Interviewer: The target is a thioredoxin-like fold domain-containing protein from a Chloroflexota bacterium.

Target sequence: MPLLRDADRQGLRQQLEKLTTPVKLVFFTQALDCEYCGLTKQVLEEITSLTDKVQLQEYNFQVDKQAVFDYKIARVPAIAVVRMESPKLLITGSEKPVERDYGIRYYGVPAGFEFAALISDIMDVSSGDSGLSAQTKSILKQLQEPLHLQVFSTPT

Starting nanobody: QVQLQESGGGLVQPGGSLRLSCAASGFTVSKTNMRWYRQAPGEEREFVAFIAGYFDITNYADSVKGRFTISRDNGKNTLYLQMNSLKPEDTAVYFCVARLGPGVDSWGQGTQVTVSS

Co-folded model of the target and the binder:
């Protein structure tokens, strides 16, 4: 059962070919009490199947408490969109992976306008942020509310 | 200019079927989170069905699961609700709703469905 229609997959592949710097989707999930975690993972895997410049890192919200704290995750399913920069050599002589985190968070299944926004955010993050759209900033405002994707609950 | 126009409502006997249509313009139905709501006289609006933009992910109110099917026709930019095994409690005005952005919903004018007991 493909989630994306063939025309949308082809259009998305063409957009994602323009990525320059890799982007990581940091996905938080759990096995119990998360009705839509499975669907969210499928959406993210659709994106990563179309390019090697978008990576998926999965954490368990109940087990991976350090990651939950470090990325400031409030609930699941959650997605953080981060830019993967070149590793830095530290004064200690060790190398550390470098992520640039602009604060972009999605909660719930990113469908409809949230899906279009997620793709736009991936493109903006890859390009280095000088082009982050007013649309992206507006969505960050909205994502500080419980977005459980009102799509799966009765509006109240 | 966004427009939603429902049609296909009417009077039907219990156990009967209807198909509601929602013709849309000014946006693409297949890329938009679309919903059906209903409202019976003197009651609050009630969620009925949902279909995700970009994906074939659907969800239904418990009261209609197994009887109603939400779908769309990309070529006609139209949302549908197939209603089977209709009951008197399904009597309501049915609304097509498009979520176009954060806090931005567009509603149709509604179509009446009456199931005579």
């Amino acid at each position: 059962m493909p989630l994306l229609r063939d025309a949308d997959r082809q259009g998305l592949r063409q957009q994602l070919e323009k990525l320059t710097t890799p982007v990581k989707l940091v996905f938080f999930t759990q096995a119990l009490d998360c009705e839509y975690c499975g669907l969210t993972k499928q959406v993210l895997e659709e994106i990563t199947s179309l390019t090697d410049k978008v990576q998926l890192q999965e954490y368990n919200f109940q087990v991976d408490k350090q990651a939950v704290f470090d990325y400031k995750i409030a609930r699941v399913p959650a997605i953080a969109v981060v830019r993967m920069e070149s590793p830095k050599l530290l004064i200690t002589g060790s190398e550390k992976p470098v992520e640039r985190d602009y604060g972009i968070r999605y909660y719930g299944v990113p469908a409809g306008f949230e899906f279009a926004a997620l793709i736009s955010d991936i493109m903006d993050v890859s390009s280095g942020d000088s082009g982050l759209s007013a649309q992206t900033k507006s969505i960050l405002k909205q994502l500080q509310e419980p977005l459980h994707l009102q799509v799966f609950s009765t509006p109240t | 200019q966004v427009q939603l126009q429902e049609s296909g409502g009417g009077l039907v006997q219990p156990g009967g079927s209807l198909r509601l249509s929602c013709a849309a313009s000014g946006f693409t139905v297949s890329k938009t989170n679309m919903r059906w709501y209903r409202q019976a006289p003197g009651e609050e609006r009630e969620f009925v069905a949902f279909i995700a933009g970009y994906f074939d992910i659907t969800n239904y109110a418990d009261s209609v699961k197994g009887r109603f099917t939400i779908s769309r026709d990309n070529g006609k930019n139209t949302l549908y609700l197939q209603m089977n095994s209709l009951k008197p409690e399904d009597t309501a005005v049915y609304f097509c709703v498009a979520r176009l952005g954060p806090g931005v919903d567009s509603w149709g004018q509604g179509t009446q469905v009456t199931v005579s007991s």

The structures and the changes in binding discussed here are all a computational model's predictions; none of them has been observed in an experiment.

Interviewer: The first candidate carries K31Y, in CDR1 of the binder. Is its binding to the target lower or higher after the mutation?

Designer: Lower, by prediction. Residues are counted straight along the chain, so 31 is simply the thirty-first. The mutation trades a positively charged side chain for an aromatic one with a hydroxyl. The model gives no reliable placement on the target with either residue, so the contacts can't explain the drop. The starting design stays the baseline.

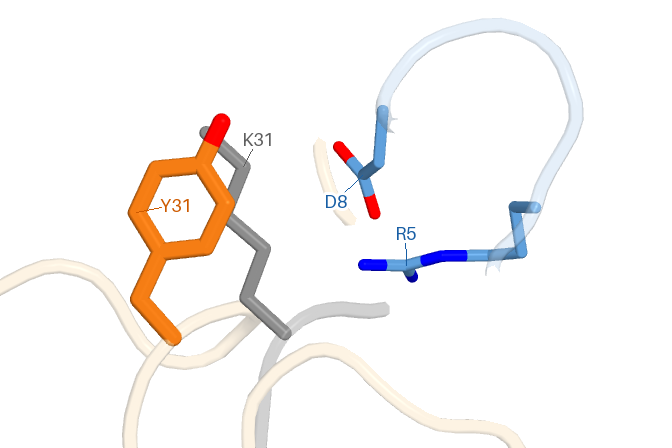
K31Y in the binder, with the old side chain in gray, the new one in orange and target residues R5 and D8 in blue. Dashes in these pictures mark polar contacts in a single prediction; the text goes by what most predictions agree on, which may be fewer bonds.

Interviewer: Next is Y54W, in CDR2. Should I expect it to boost binding?

Designer: Yes, a boost is predicted. Y54 has no dependable modelled contacts, whereas W54 lies against the target's L4, D8, G112 and F115, and its side chain hydrogen-bonds to the backbone of G112. Tryptophan's larger aromatic surface probably suits this mostly hydrophobic patch. Y54W is carried forward, and this candidate becomes the baseline.

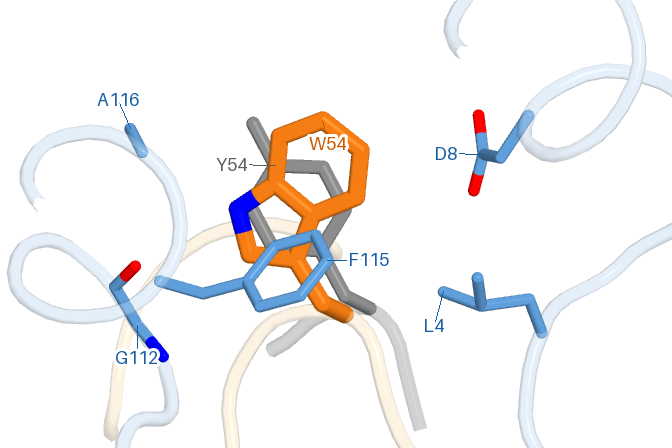
Y54W in the binder, beside target residues L4, D8, G112, F115 and A116.

Interviewer: Now three mutations together: R35E in CDR1, with F50I and I57L in CDR2. Does this candidate bind the target less well than the baseline?

Designer: Yes, far less well, according to the model. In the baseline, F50 rests on the target's F152 and I57 on its L39, while R35 has no lasting contact. With the trio, the predicted interface is no longer reliable. Losing the aromatic ring at 50 may contribute, but nothing here separates the three. The baseline is unchanged.

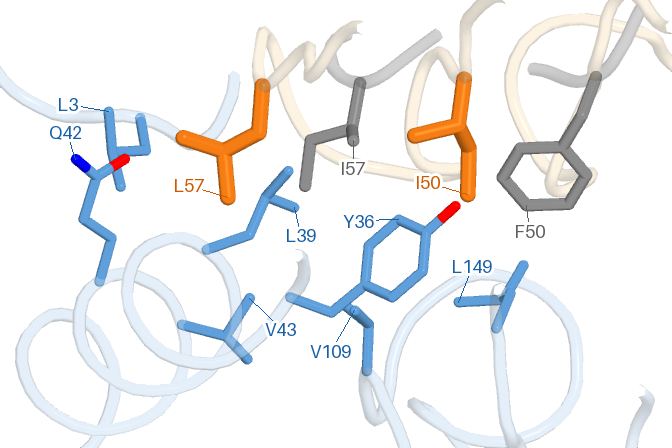
F50I and I57L in the binder, near target residues L3, Y36, L39, Q42, V43, V109 and L149.

Interviewer: Take R35Q in CDR1, plus R99M and G101W in CDR3. Does the binder attach to the target better than before?

Designer: No, the prediction is about as before. Q35 makes only a light contact with the target's V151. R99 lies firmly against F113; M99 touches F113 and V151 more loosely. W101 gains nothing over G101, since both just graze F113. Perhaps the small gains and losses cancel. The baseline stays.

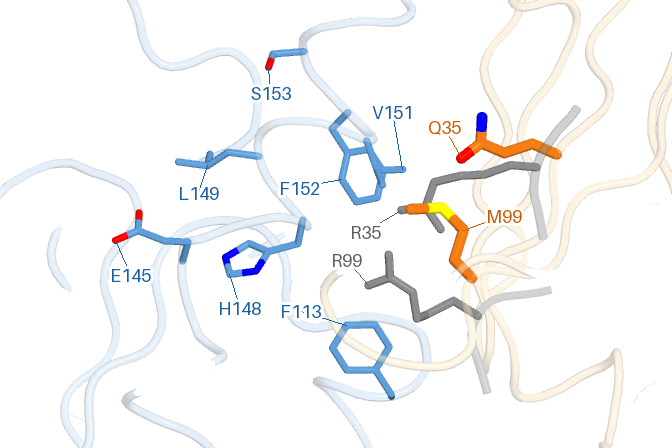
R35Q and R99M in the binder, with target residues F113, E145, H148, L149, V151, F152 and S153.

Interviewer: The next candidate combines W54L in CDR2 with R99F and P102I in CDR3. Is binding lower or higher?

Designer: Lower, and the predicted drop is large. W54 covers L4, D8, G112 and F115 and holds the backbone of G112 through its side chain, while R99 and P102 both lean on F113. None of these contacts is confidently kept. Leucine is smaller than tryptophan and can't form that side-chain hydrogen bond, a likely part of the loss, though the other two mutations may share the blame. The baseline holds.

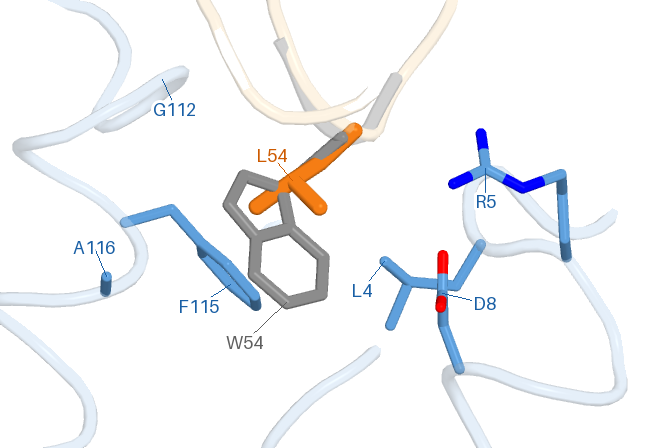
W54L in the binder, laid onto the earlier design's pose beside target residues L4, R5, D8, G112, F115 and A116.

Interviewer: F50D, in CDR2, comes alone. Should I expect a boost?

Designer: No, expect a large decline, on the model's estimate. F50 sits against the target's F152, aromatic beside aromatic. D50 puts a negative charge there, and the model can't place the binder with confidence. Charge is probably a poor match for that greasy neighbor. Because this is a single mutation, the predicted loss belongs to position 50. The baseline is kept.

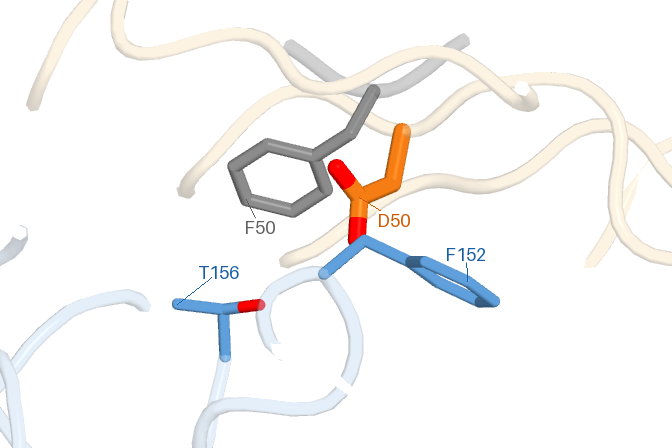
F50D in the binder, near target residues F152 and T156.

Interviewer: Then R35L in CDR1, with F55Y and I57D in CDR2. Does this candidate bind less well than the baseline?

Designer: Yes, much less well, as modelled. F55 is buried among the target's L3, L4, V43, A111 and F115, and I57 meets L39; R35 has no steady partner. The new trio leaves no trustworthy interface. A charged aspartate facing L39 is a plausible problem, but the mutations aren't tested separately. The baseline remains.

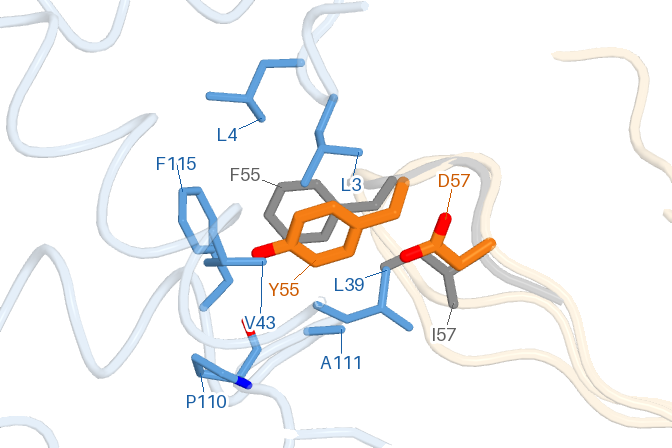
F55Y and I57D in the binder, laid onto the earlier design's pose near target residues L3, L4, L39, V43, P110, A111 and F115.

Interviewer: What about D56S, in CDR2: does the binder attach to the target better with it?

Designer: No, it is predicted to attach less well. The contacts give no reason: D56 only brushes the target's L3, and S56 does the same. The mutation does remove a negative charge, but whether that matters is unclear. It is not carried forward.

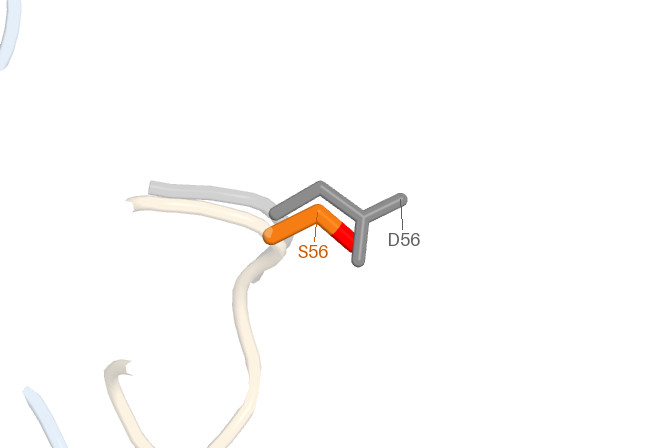
D56S in the binder, where no target residue is close enough to be drawn.

Interviewer: Now W54Y and T58A in CDR2, with R99D in CDR3. Is binding lower or higher?

Designer: Neither; the computed binding is essentially the same. Y54 keeps L4, G112 and F115 but gives up D8 and the side-chain hydrogen bond to G112's backbone. D99 still rests on F113, as R99 does, and position 58 has no steady contact either way. Tyrosine is still aromatic, which may be why much of the patch stays covered. With no gain, the baseline keeps W54.

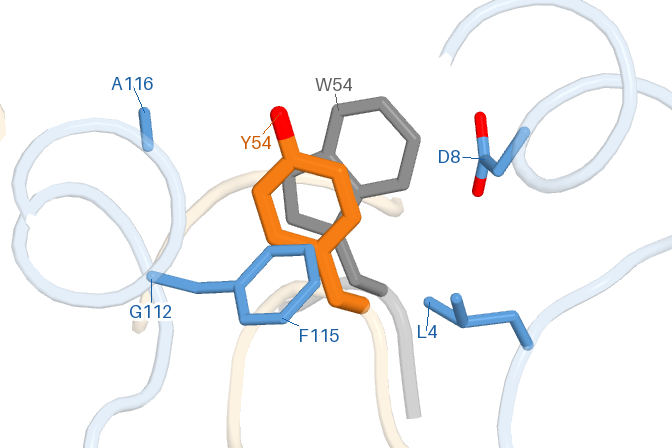
W54Y in the binder, beside target residues L4, D8, G112, F115 and A116.

Interviewer: The next candidate has T32V in CDR1, F55L in CDR2 and G103M in CDR3. Should I expect a boost?

Designer: Yes, a boost is predicted. L55 still packs against L4, V43, A111 and F115, giving up only L3. Next door, D56 now packs on L3 and pairs with it, backbone to backbone. In exchange, W54 loses L4 and its hydrogen bond to G112. V32 still skims G112, and position 103 has no steady contact. The D56 pairing may outweigh those losses, but credit can't be split among the three. All are carried forward in the new baseline.

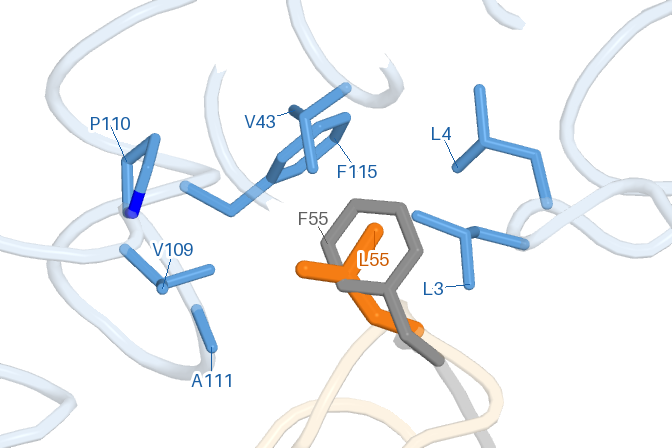
F55L in the binder, among target residues L3, L4, V43, V109, P110, A111 and F115.

Interviewer: Consider N33D and R35L in CDR1 with G101P in CDR3. Does this one bind less well than the baseline?

Designer: Yes, far less well by prediction. N33 packs on the target's A111, and its side chain hydrogen-bonds to the backbone of G112. R35 has no steady contact, and G101 only grazes F113. After the change, no interface is predicted with confidence. Swapping neutral asparagine for charged aspartate may upset the contact at G112, though the partners could matter too. The baseline stands.

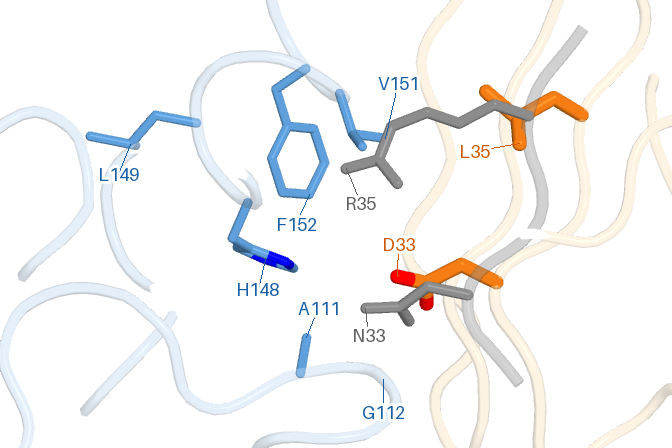
N33D and R35L in the binder, near target residues A111, G112, H148, L149, V151 and F152.

Interviewer: W54Y returns, now with L55F, also in CDR2, and R99S in CDR3. Does the binder attach better than before?

Designer: No, much less well, the model suggests. Y54 touches L4, G112 and F115 but not D8 or L12, which W54 reaches. F55 regains L3 while keeping L4, V43, A111 and F115. S99 has a looser hold on F113 than R99, and D56 loses both its packing and its backbone hydrogen bond with L3. That lost pairing is a reasonable suspect, but no single mutation can be blamed. The baseline is unchanged.

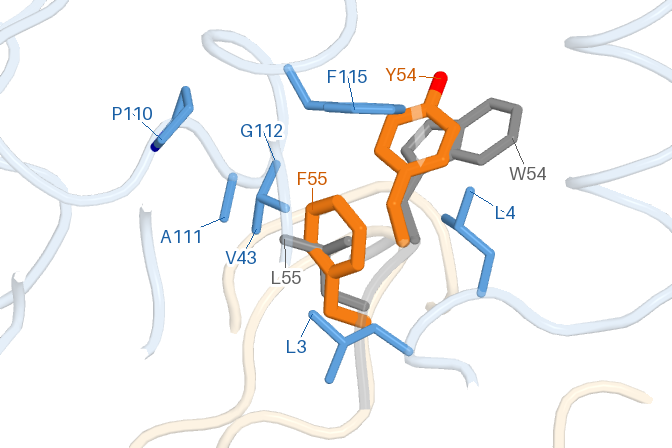
W54Y and L55F in the binder, with target residues L3, L4, V43, P110, A111, G112 and F115.

Interviewer: G53S, in CDR2, is on its own. Is binding lower or higher after it?

Designer: Lower, with a large predicted drop. G53 pairs with the target's G112, backbone to backbone. With S53, the model loses confidence in the whole arrangement. Glycine has no side chain, so even serine's small one may crowd this close approach. The baseline keeps G53.

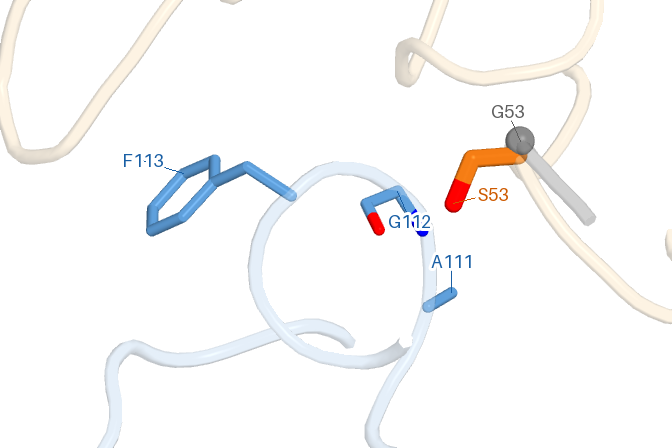
G53S in the binder, laid onto the earlier design's pose near target residues A111, G112 and F113.

Interviewer: Then V32Q in CDR1, A52W in CDR2 and G101Y in CDR3. Should I expect these to boost binding?

Designer: No, expect a steep decline, going by the model. The original residues make only light contacts: V32 with G112, A52 with A111, G101 with F113. The replacements are all larger, and none has a dependable predicted contact. Added bulk near the interface could be the trouble, but the trio doesn't show where. The baseline stays.

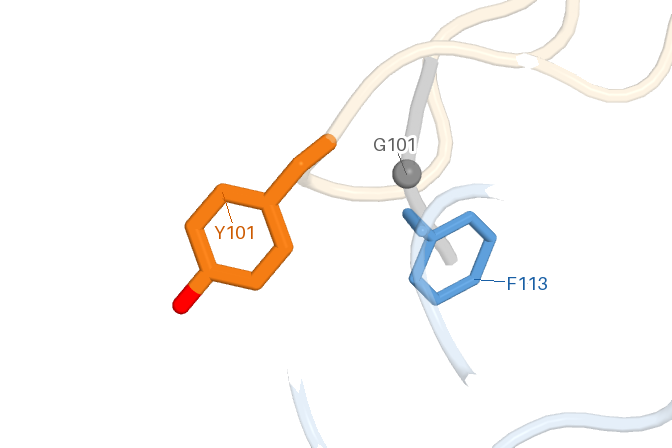
G101Y in the binder, laid onto the earlier design's pose beside target residue F113.

Interviewer: Next, V32I in CDR1 with L55G and D56N in CDR2. Does this candidate bind less well than the baseline?

Designer: Yes, far less well, in the prediction. L55 fills a hydrophobic spot made by L4, V43, A111 and F115, while D56 packs on L3 and pairs with its backbone. V32 merely skims G112. None of this survives reliably. Glycine leaves position 55 without a side chain to fill that spot, a likely contributor, though not an isolated one. The baseline holds.

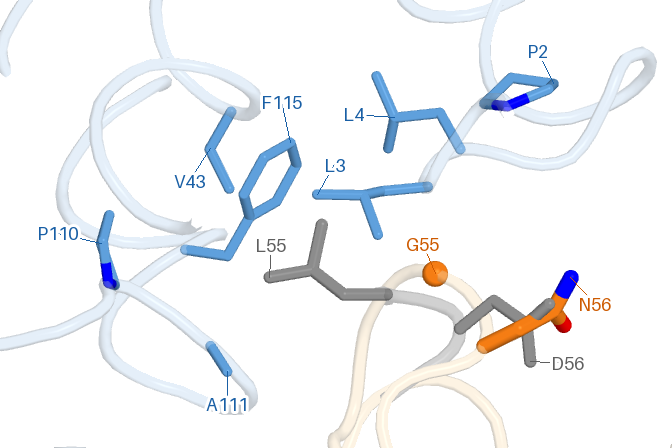
L55G and D56N in the binder, laid onto the earlier design's pose near target residues P2, L3, L4, V43, P110, A111 and F115.

Interviewer: Now G53A, W54Y and N59R, all in CDR2. Does the binder attach to the target better?

Designer: No, a much weaker attachment is predicted. At stake are G53's backbone pairing with G112, W54's packing on D8, L12, G112 and F115, and N59's slight touch on Y36. The model offers no confident version of any of them. An added side chain at 53 may again be unwelcome, but the others changed too. The baseline remains.

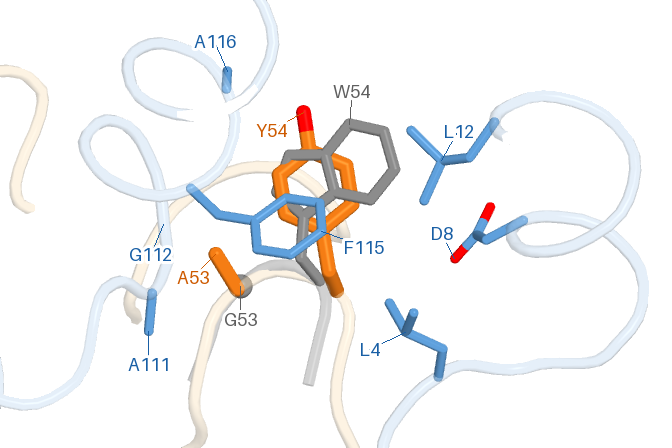
G53A and W54Y in the binder, laid onto the earlier design's pose with target residues L4, D8, L12, A111, G112, F115 and A116.

Interviewer: K31Y comes back, joined by S30W in CDR1 and G101A in CDR3. Is binding lower or higher?

Designer: Higher, and by a large predicted margin. S30 only grazes R5; W30 packs on it and hydrogen-bonds with D8. K31 lightly touches D8, G112 and F113; Y31 packs on D8 and hydrogen-bonds with both R5 and D8. A101 grazes F113 just as G101 does. Aromatic side chains that can also hydrogen-bond seem to suit this charged pair. K31Y alone was predicted to hurt the starting design, so its effect may depend on its surroundings. All three mutations enter the new baseline.

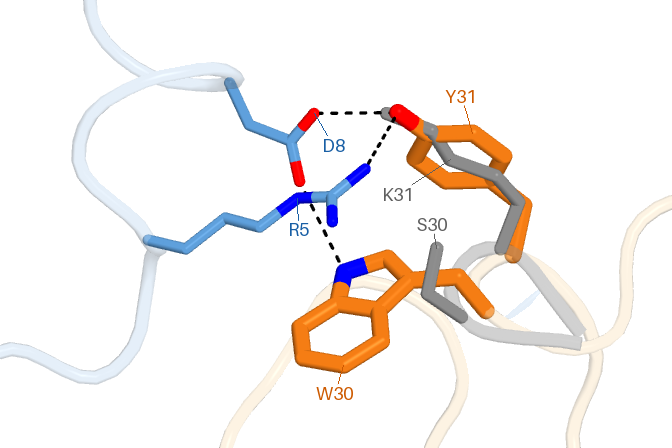
S30W and K31Y in the binder, beside target residues R5 and D8.

Interviewer: And F50L and D56Q in CDR2, with L100N in CDR3: should I expect a boost?

Designer: No, expect a large decline, as predicted. F50 now packs on the target's V151, D56 packs on L3 and pairs with its backbone, and L100 lightly touches F113. With the trio, these contacts are no longer modelled with confidence. Leucine is hydrophobic but lacks phenylalanine's ring, which may matter at 50; the other two changes can't be ruled out. The baseline is kept.

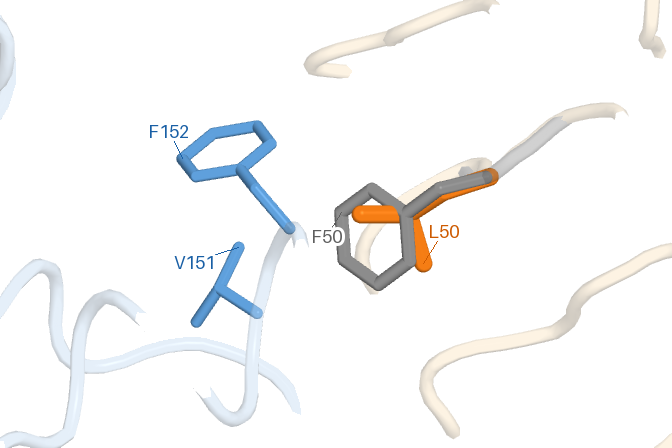
F50L in the binder, laid onto the earlier design's pose near target residues V151 and F152.

Interviewer: Which design is the overall best, then?

Designer: The one that brought in S30W, K31Y and G101A, on top of Y54W, T32V, F55L and G103M. It is predicted to bind far better than the starting design, with a confident modelled interface.

Best design: QVQLQESGGGLVQPGGSLRLSCAASGFTVWYVNMRWYRQAPGEEREFVAFIAGWLDITNYADSVKGRFTISRDNGKNTLYLQMNSLKPEDTAVYFCVARLAPMVDSWGQGTQVTVSS

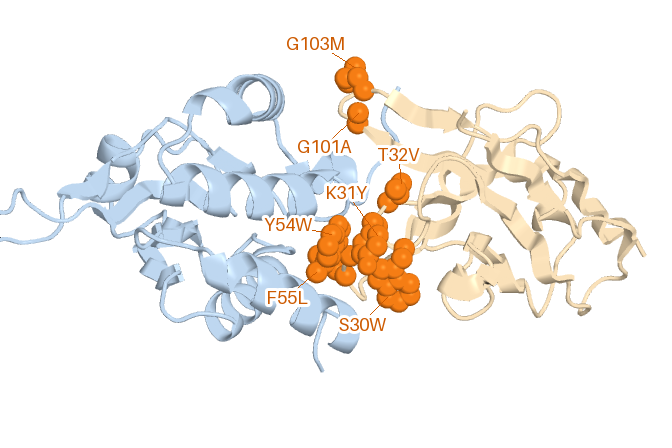
The whole complex of the best design, with the target in pale blue, the binder in pale orange and the side chains that differ from the start as orange spheres.

Interviewer: What does this target want from a binder?

Designer: The predictions favor a CDR2 that is largely hydrophobic. Keep phenylalanine at 50, facing V151 and F152: aspartate alone is predicted to be very costly, and isoleucine and leucine appear only in losing groups. Tryptophan at 54 helps on its own; tyrosine gives mixed results in combinations. Leucine at 55 fits among L3, L4, V43, A111 and F115, and isoleucine at 57 suits L3, L39 and F152.

Keep glycine at 53, where the backbone meets G112; serine alone is predicted to do great harm. Keep aspartate at 56, beside L3, since serine alone weakens the prediction, for reasons the contacts don't show.

In CDR1, W30 and Y31 together suit R5 and D8, though their separate shares are unknown. Asparagine at 33 serves A111 and the backbone of G112. R35 reaches the backbone of Q150 in the best design, although glutamine there was tolerated in an earlier group.

In CDR3, R99 and P102 pack on F113, and P102 also meets L143. Position 99 looks fairly forgiving, as methionine and aspartate each appear in a neutral group.

Above all, avoid a charge at 50 or a side chain at 53, and be wary of disturbing several CDR2 contacts at once.